# Substitutions in an antibody Fv modelled against a Bacteroidota glutaminyl-tRNA synthetase

Target (possibly one domain of the enzyme): MKQLLLTLLSVASFSLNAQESPKPLKLDQNKKVIEVLASCGSCNFKMKVPGCPLAIKMDDKFYLVEGTKIDDHGDAHADDGFCNAIKKAKVQGSIEGERFKVTYFEIIKEGPKK

Starting Fv: VH: EVQLVQSGAEVKKPGASVKVSCKASGYTFTNHAMYWVRQAPGQGLEWIGEIITALLLTNFNEKFKSRATLTVDTSTSTAYLELSSLRSEDTAVYYCARNLFFTYWGQGTLVTVSS VL: DIQMTQSPSSLSASVGDRVTITCKASQNIDNMLAWFQQKPGKAPKGLIYSASKLQSGVPSRFSGSGSGTDFTLTISSLQPEDFATYYCQQVDVLPFTFGQGTKVEIK

Co-folded model of the target and the binder:
């Protein structure tokens, strides 16, 4: 597996820590960033998969996400968790069959609600 | 604060249609599905269907599939349930709700079907 | 369709009593179960999600337990404001289905 680790933003500092909290994979500035919809594959994308796996919609196709898990992004069943919400995300990675293997995954924050 | 505000009560004759609205506020409307439930007088709750707002994908309880239509207007953050070919047994309070576990509910819309 | 069966259909209890309501699913639904409270003339209010997790703002005297097919809602010390009808709901398999309800009356 090749992983190129570059900063998209000139200000980002990197820490090489392996932890159980969501691990933002490092942005590779030499690769295209793709904007996708992300959500629970079964709950919101209605994929025929067991449990509540993290998935993305890209170019009218659905892919299960590899490289990060739904529980890395908080309680999926909480108010704005991925079982209740579809969110925009920035990703880098590759399509492998019906899976998308991420090397970067960042939820796009919407502005404050008005 | 998440709020779901529904349209007012309706009285309909058998064979007519009704369209109930549910205006959402306090969240990004397209980020969350909307669910519809009804409750006949003195009875329990019955799931009608759902609309996945970002995808315009609908699923229905088979009991309602031929007569129910779910739509949204994202410019007004409003969801709609339309039920056609009304019968007296469709007399109920109709609710919109948000979240898989139905965390937020509208106040309900009474639809009365009588000749 | 998954049938949800609540027991009892009604009960009477005094303030301070422990109240237990059960809900049985006709097949395994893991933890995909919610509990609701409904007072007369009002919309249902969510109490418990994921079988055992307390919704925000719900008093700690409410608790949920169980998984698979057998679930329990417990009110540890019944209060006058807990007079209501309680419903369980499965959210595992479409169509989502509700129990028939349990009416709790306070003496």
């Amino acid at each position: 597996m090749k992983q190129l680790l570059l900063t998209l933003l000139s200000v980002a500092s990197f820490s090489l820590n392996a932890q159980e909290s969501p691990k933002p994979l490092k942005l590779d500035q030499n690769k295209k960033v793709i904007e996708v919809l992300a959500s629970c594959g079964s709950c919101n994308f209605k994929m025929k998969v067991p449990g509540c796996p993290l998935a993305i919609k890209m170019d009218d196709k659905f892919y299960l996400v590899e490289g990060t898990k739904i529980d890395d992004h908080g309680d999926a069943h909480a108010d704005d968790g991925f079982c209740n919400a579809i969110k925009k995300a920035k990703v880098q990675g590759s399509i492998e069959g019906e899976r998308f293997k991420v090397t970067y995954f960042e939820i796009i924050k919407e502005g404050p609600k008005k | 604060e998440v709020q779901l505000v529904q349209s007012g009560a309706e009285v309909k004759k058998p064979g007519a249609s009704v369209k109930v609205s549910c205006k959402a506020s306090g969240y990004t409307f397209t980020n969350h599905a909307m669910y519809w439930v009804r409750q006949a007088p003195g009875q329990g709750l019955e799931w009608i269907g759902e609309i996945i707002t970002a995808l315009l994908l609908t699923n229905f309880n088979e009991k309602f599939k031929s007569r129910a239509t779910l739509t949204v207007d994202t410019s007004t953050s409003t969801a709609y349930l339309e039920l056609s070919s009304l019968r007296s047994e469709d007399t109920a309070v109709y609710y919109c709700a948000r979240n898989l576990f139905f965390t937020y509910w509208g106040q309900g819309t009474l639809v009365t079907v009588s000749s | 369709d998954i049938q949800m069966t609540q027991s009892p259909s009604s009960l009477s209890a005094s303030v301070g009593d422990r109240v237990t309501i059960t809900c049985k699913a006709s097949q395994n639904i893991d933890n995909m179960l919610a509990w609701f409270q409904q007072k007369p003339g009002k919309a249902p209010k969510g109490l418990i999600y994921s079988a055992s997790k307390l919704q925000s703002g719900v008093p700690s005297r409410f608790s949920g337990s169980g998984s698979g097919t057998d679930f329990t809602l417990t009110i540890s010390s019944l209060q006058p404001e807990d007079f209501a009808t309680y419903y369980c709901q499965q959210v595992d398999v479409l169509p989502f289905t509700f129990g028939q309800g349990t009416k709790v009356e306070i003496k």

The site consisted mainly of two loop stretches of the target: Cys43 to Lys46, and an acidic run from Asp75 to Ile86. Leu37, Lys57 and Phe62 lay on nearby strands. Binder residues are marked VH or VL and numbered sequentially along each chain, while unmarked residues belong to the target.

All structures and binding outcomes here were predicted by computer, and none was measured. Each design was built on and compared with the working design, meaning the best one up to that point.

## VH Ala54Asp + VH Arg98Asp

With VH Ala54Asp + VH Arg98Asp, the modelled interface deteriorated sharply. VH Ala54 had rested against Ile86, and VH Arg98 had formed a salt bridge with Asp79. The variant could not be placed reliably. Carboxylates beside a hydrophobic side chain and an acidic one were both plausible liabilities.

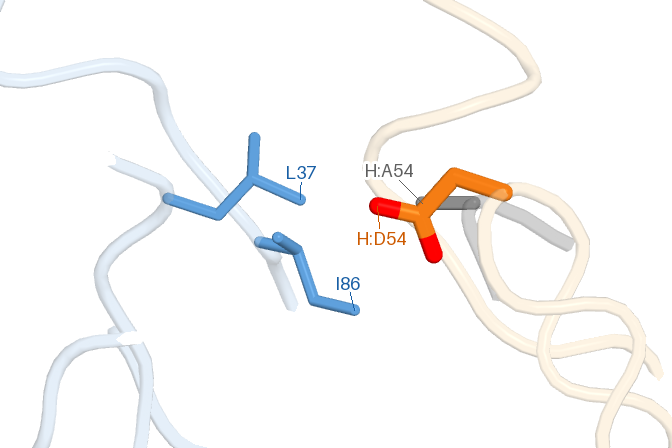
VH Ala54Asp overlaid on the earlier pose near Leu37 and Ile86, with the old side chain gray, the new one orange and target residues blue. These views use one predicted model apiece and draw its polar contacts as dashes; the text counts only contacts that most of the models share.

## VH Asn99Arg + VL Tyr49Phe

VH Asn99Arg + VL Tyr49Phe was predicted to diminish binding greatly. VH Asn99 had hydrogen-bonded to Asp79 and touched Asn84, while VL Tyr49 had hydrogen-bonded to Asp75 and leaned on His77. No dependable pose emerged. Arginine may have been too long despite its complementary charge, and phenylalanine lacked the bonding hydroxyl.

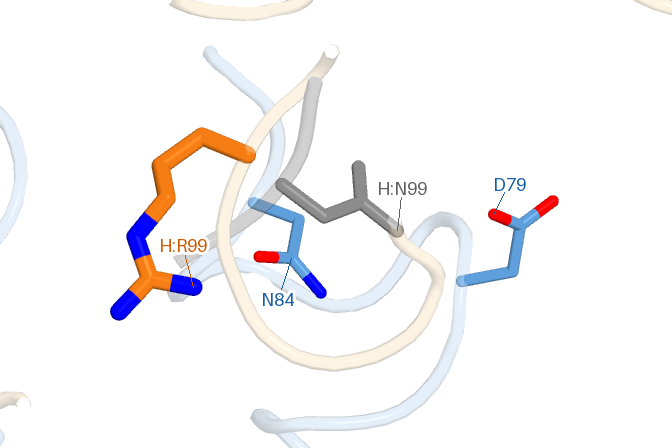
VH Asn99Arg overlaid on the earlier pose, with Asp79 and Asn84.

## VH Arg98Tyr + VH Phe101Leu

The pair VH Arg98Tyr + VH Phe101Leu underperformed badly in silico. It removed the positive charge facing Asp79 and the aromatic ring lying against His77. Either loss could have mattered, and the pose was too uncertain to reveal new contacts.

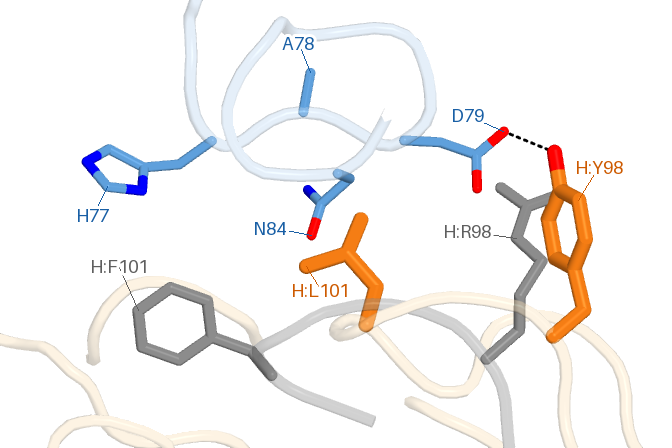
VH Arg98Tyr + VH Phe101Leu, with His77, Ala78, Asp79 and Asn84.

## VH Gly26Ile

VH Gly26Ile left predicted binding about the same. Neither residue made lasting contact with the target. Elsewhere, the salt bridge from VH Arg98 to Asp79 and the contact of VL Met32 with His77 disappeared, suggesting that neither was indispensable. The substitution was not kept.

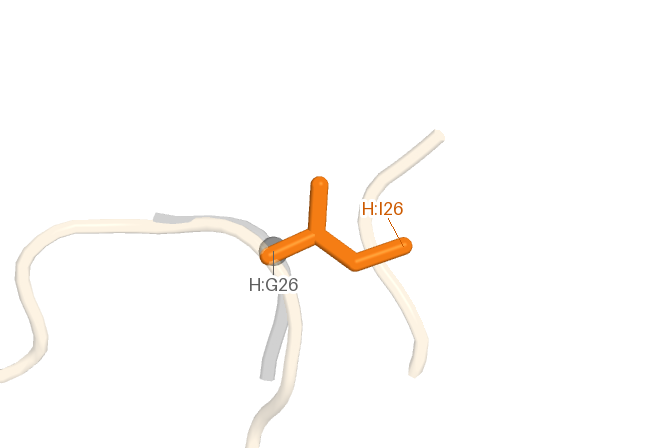
VH Gly26Ile, with no target residue close enough to draw.

## VH Glu50Gln + VH Leu100Ser

The modelled interaction held roughly steady under VH Glu50Gln + VH Leu100Ser. At VH 50, a salt bridge to Lys46 became a neutral hydrogen bond. VH Ser100 retained the backbone bond to Asn84 and added another hydrogen bond to it. VH Asn99 reached the backbone of Asp79, while VH Tyr104 lost its hold on that residue. These gains and losses may have cancelled, and the working design stayed unchanged.

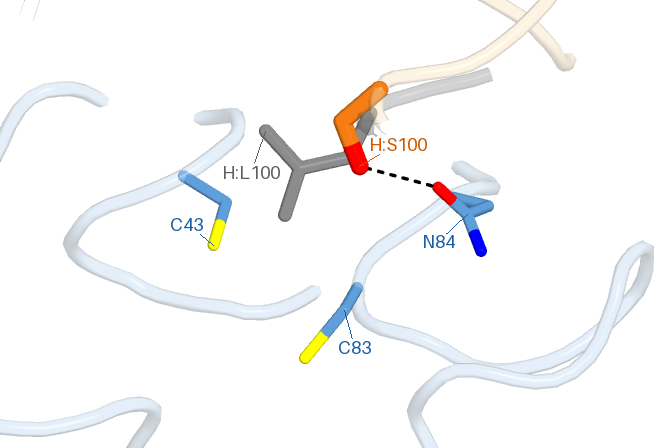
VH Leu100Ser beside Cys43, Cys83 and Asn84.

## VH Phe101Tyr

VH Phe101Tyr made no appreciable difference in silico. Both rings lay against His77, and the added hydroxyl found no partner on the target. Either aromatic apparently served, and phenylalanine was retained.

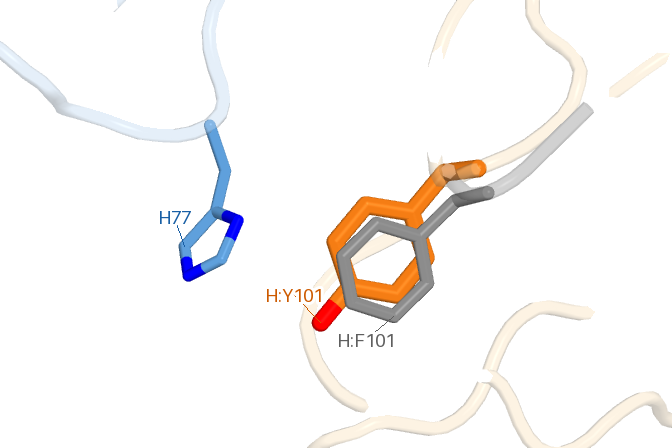
VH Phe101Tyr beside His77.

## VH Leu55Phe

VH Leu55Phe was predicted to destabilize the complex. Leucine had nestled against Phe45 and Lys57, whose long aliphatic stem offers a nonpolar surface. The variant had no trustworthy pose, but a larger, rigid ring may have fitted this patch poorly.

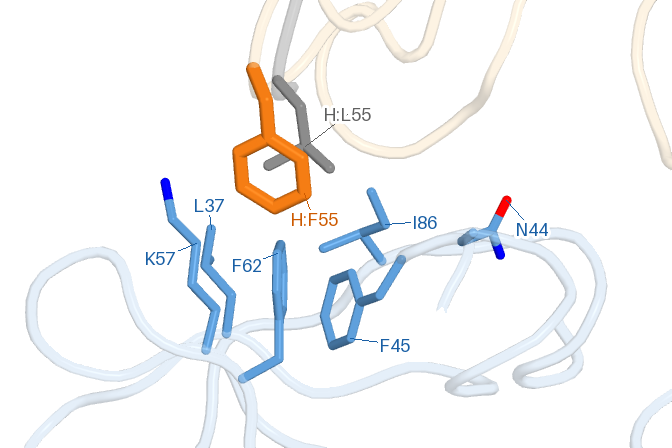
VH Leu55Phe among Leu37, Asn44, Phe45, Lys57, Phe62 and Ile86.

## VH Leu55Tyr + VH Tyr104Ile

On introducing VH Leu55Tyr + VH Tyr104Ile, the modelled interaction got weaker. Another ring replaced the leucine next to Phe45 and Lys57, and isoleucine could not reproduce the hydrogen bond from VH Tyr104 to Asp79. The placement was unreliable. The result agreed with a poor aromatic fit at VH 55, without isolating it.

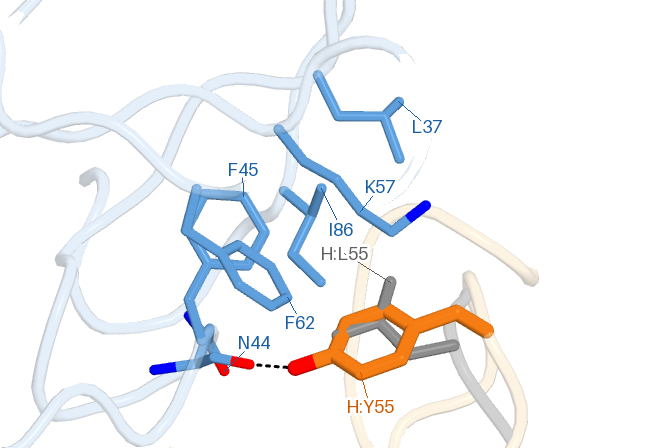
VH Leu55Tyr among Leu37, Asn44, Phe45, Lys57, Phe62 and Ile86.

## VH Arg98Ala + VH Asn99Leu

VH Arg98Ala + VH Asn99Leu was predicted to destabilize the complex severely. Both original side chains had made polar bonds to Asp79, which neither replacement could supply. No clear binding geometry remained, perhaps because a carboxylate is costly to bury among nonpolar groups.

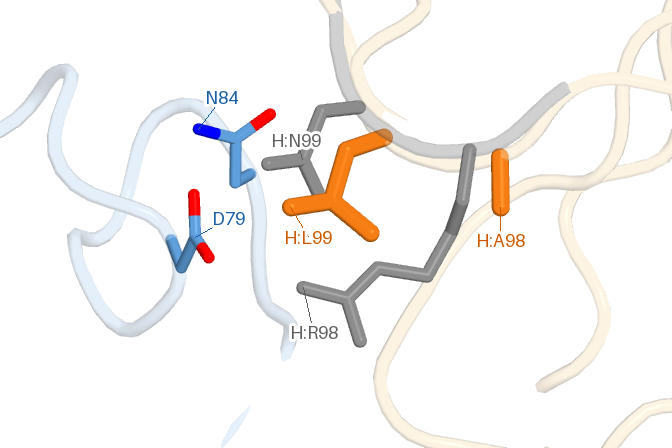
VH Arg98Ala + VH Asn99Leu, with Asp79 and Asn84.

## VH Leu57Tyr + VH Asn99Lys

Combining VH Leu57Tyr + VH Asn99Lys made the modelled interaction much weaker. VH Leu57 had lain along Lys46, and VH Asn99 had spanned Asp79 and Asn84. The variant's contacts could not be established. Like arginine, lysine may have been too long for VH 99, though the tyrosine could also have contributed.

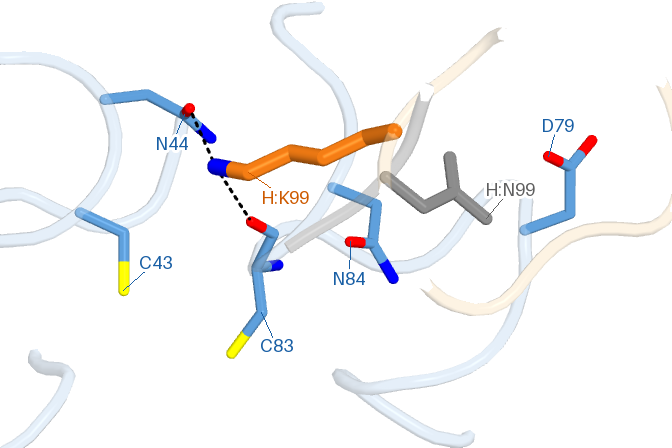
VH Asn99Lys, with Cys43, Asn44, Asp79, Cys83 and Asn84.

## VH Gly26Asn + VL Tyr49Phe

VH Gly26Asn + VL Tyr49Phe underperformed in silico. VH Gly26 had made no persistent target contact, whereas VL Tyr49 had engaged Asp75 and His77. The pose was uncertain. Since VH 26 had tolerated isoleucine, loss of the tyrosine's hydrogen bond to Asp75 seemed the likelier cause.

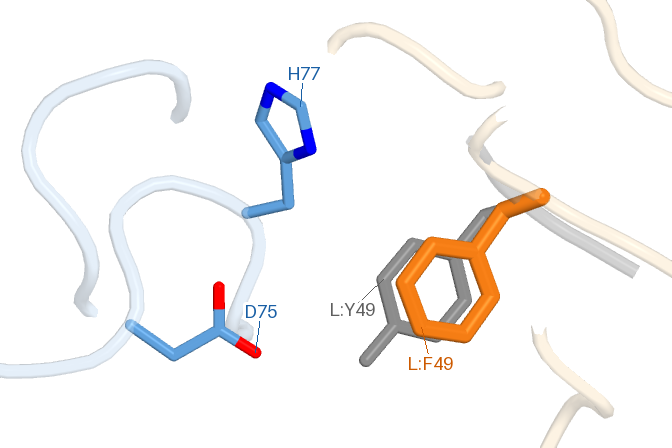
VL Tyr49Phe beside Asp75 and His77.

## VH Ile52Phe

The modelled interface deteriorated markedly with VH Ile52Phe. Isoleucine had sat against Lys46, and the variant found no convincing placement. Both side chains are hydrophobic, so the ring's greater bulk or different shape was the probable problem.

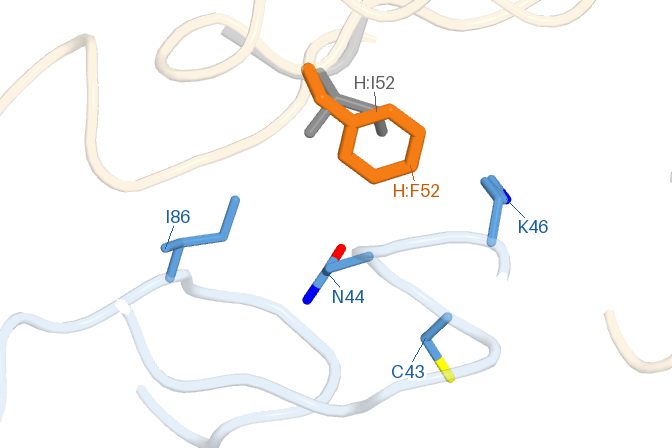
VH Ile52Phe near Cys43, Asn44, Lys46 and Ile86.

## VH Phe102Pro

With VH Phe102Pro, the modelled interface improved. Neither side chain consistently touched the target, but the rest of CDR-H3 changed its contacts. VH Asn99 gained a hydrogen bond to the backbone of Asp79, VH Leu100 met Cys43, and the backbone of VH Phe101 bonded to Asn84. VH Tyr104 let go of Asp79. Proline restricts backbone rotation and may have held the loop in a more suitable shape. This became the working design.

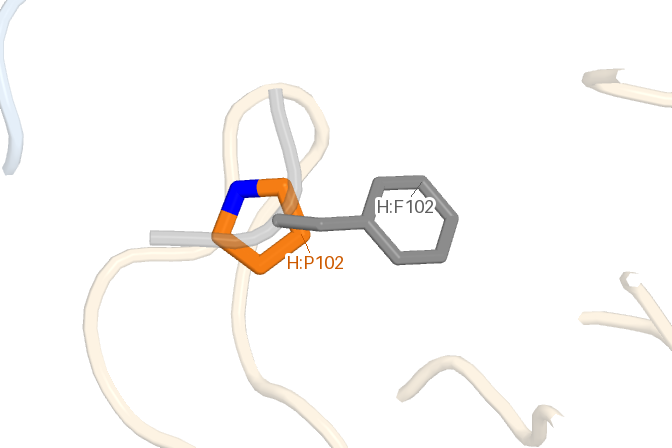
VH Phe102Pro, with no target residue within drawing range.

## VH Leu57Phe + VH Leu100Arg

VH Leu57Phe + VH Leu100Arg was predicted to boost binding. Where VH Leu57 had touched only Lys46, phenylalanine also reached Phe45 and Phe62. VH Arg100 preserved the contact with Cys43 and the backbone bond to Asn84, and added a hydrogen bond to the backbone of Cys43.

Nearby, VH Leu55 gained Phe62 and the backbone of VH Thr58 bonded to Lys46, which lost its salt bridge with VH Glu50 and its contact with VH Ile52. A broader aromatic cluster and the arginine's extra bond could each have helped, but they were not tested apart. Both substitutions joined VH Pro102 in the working design.

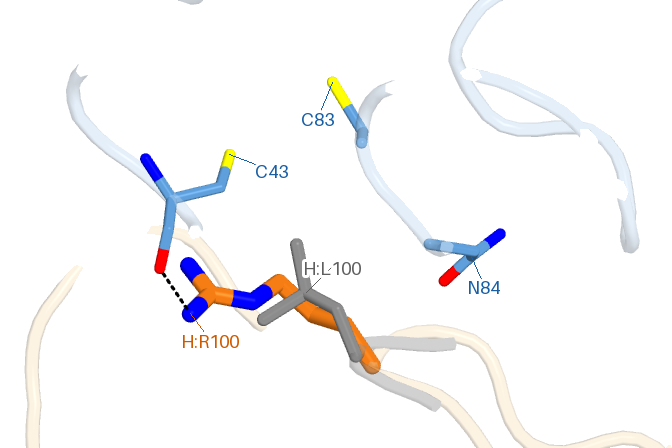
VH Leu100Arg beside Cys43, Cys83 and Asn84.

## VH Tyr27Thr

VH Tyr27Thr weakened the modelled interaction. Neither residue had a regular partner on the target, so the contacts did not explain the result. An aromatic at this position often supports the fold of CDR-H1, a role threonine may have filled poorly.

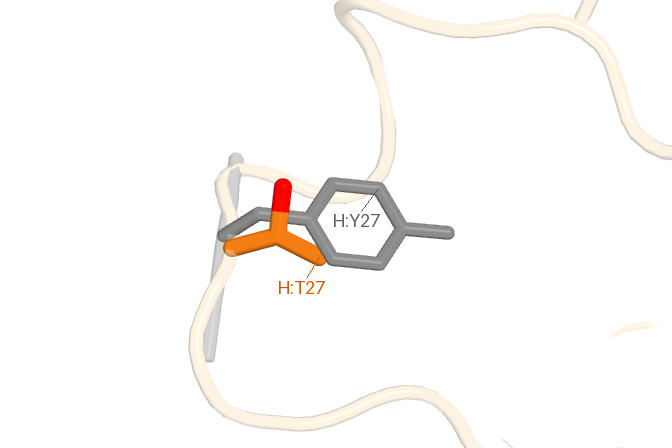
VH Tyr27Thr, with no target residue near enough to show.

## VH Tyr27Gln

VH Tyr27Gln was predicted to diminish binding substantially. Unlike tyrosine, glutamine hydrogen-bonded to Asp79, and VH Asn59 gained a bond to Lys46. However, Asp79 lost its salt bridge with VH Arg98, its backbone bond with VH Asn99, and a hydrogen bond that VH Thr103 made in the working design. As with threonine, removing the ring may have unsettled the loops, and the new bonds evidently did not compensate.

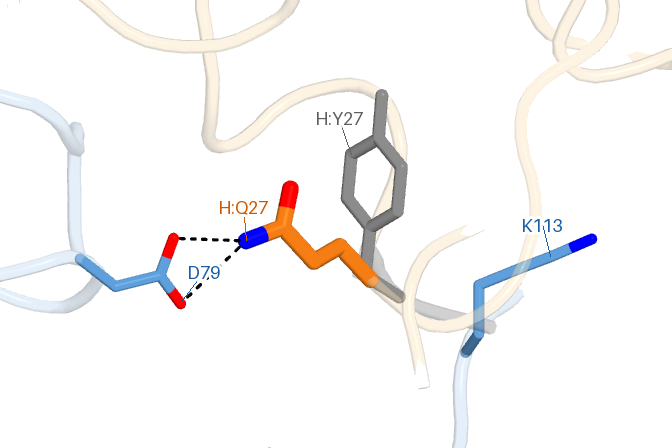
VH Tyr27Gln, with Asp79 and Lys113.

## VH Leu55Ile + VL Lys53Thr

The design carrying VH Leu55Ile + VL Lys53Thr underperformed in silico. Isoleucine kept Phe45 and Lys57 but missed Phe62, and threonine only grazed Asp75, where VL Lys53 had formed a salt bridge. VH Ile52 and VH Ala54 gained contact with Ile86, while VH His32 lost its bond to the backbone of Asn84. Altered branching, the missing charge or both could have been responsible.

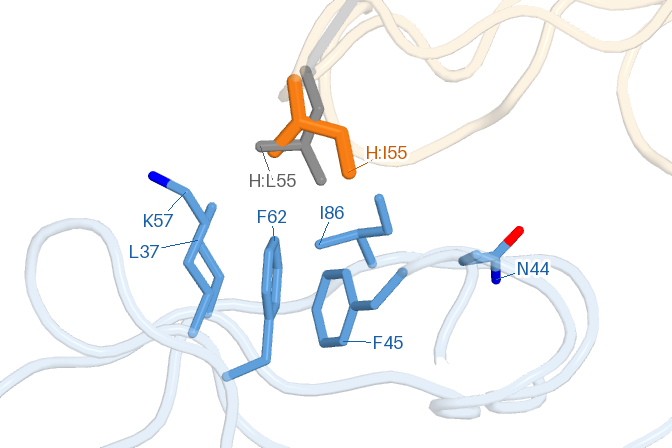
VH Leu55Ile among Leu37, Asn44, Phe45, Lys57, Phe62 and Ile86.

## VH His32Gly + VH Asn99Gly

After VH His32Gly + VH Asn99Gly, the modelled interface deteriorated steeply. VH His32 had bonded to the backbone of Asn84 and rested on Ala85; glycine merely brushed Asn84 to Ile86. VH Gly99 gave up the hydrogen bonds to Asp79 and scarcely reached Asn84. Losing these side chains probably left gaps against the target loop and made both CDRs more flexible.

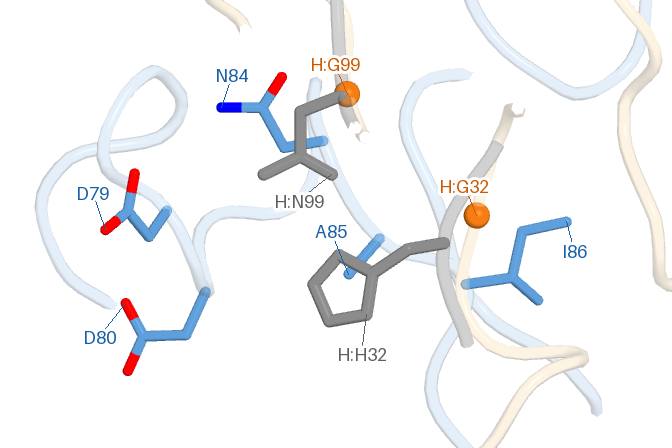
VH His32Gly + VH Asn99Gly, with Asp79, Asp80, Asn84, Ala85 and Ile86.

## The final design

The best design overall carried VH Leu57Phe + VH Leu100Arg + VH Phe102Pro. It far outperformed the starting Fv in silico, although its predicted interface was only moderately confident.

Final Fv: VH: EVQLVQSGAEVKKPGASVKVSCKASGYTFTNHAMYWVRQAPGQGLEWIGEIITALLFTNFNEKFKSRATLTVDTSTSTAYLELSSLRSEDTAVYYCARNRFPTYWGQGTLVTVSS VL: DIQMTQSPSSLSASVGDRVTITCKASQNIDNMLAWFQQKPGKAPKGLIYSASKLQSGVPSRFSGSGSGTDFTLTISSLQPEDFATYYCQQVDVLPFTFGQGTKVEIK

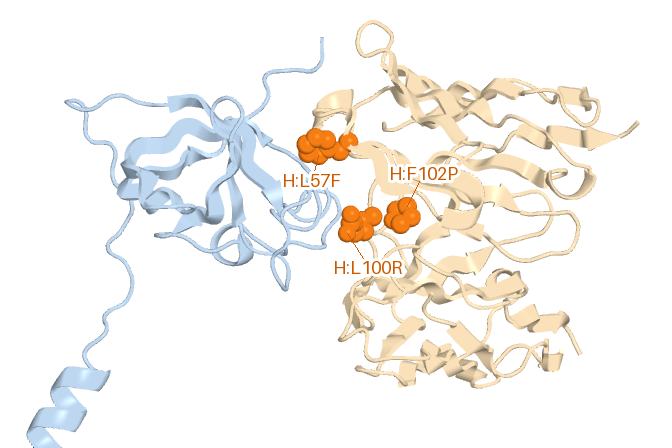
The final complex, with the target pale blue, the binder pale orange and side chains that differ from the start as orange spheres.

## What the predictions favored

Around Asp79 and Asn84, the predictions favored closely fitted polar groups: VH His32, VH Arg98 and the compact VH Asn99, supported by backbone bonds from CDR-H3. Every design replacing VH 98 or VH 99 fared far worse, though each carried another substitution. Proline at VH 102 helped, apparently through loop shape.

On the Phe45, Lys46 and Phe62 patch, the preferred arrangement was leucine at VH 55 and phenylalanine at VH 57. The latter's benefit was seen only together with VH Arg100, which reached the backbone of Cys43. At Asp75 and His77, the best design kept an aromatic at VH 101, the hydroxyl of VL Tyr49, a hydrogen bond from VL Ser50 and the charge of VL Lys53.

The clearest things to avoid were phenylalanine at VH 52 or VH 55 and replacing VH Tyr27 with threonine or glutamine. The paired substitutions also argued, less directly, against an acid facing Asp79 and against long, nonpolar or missing side chains at VH 99.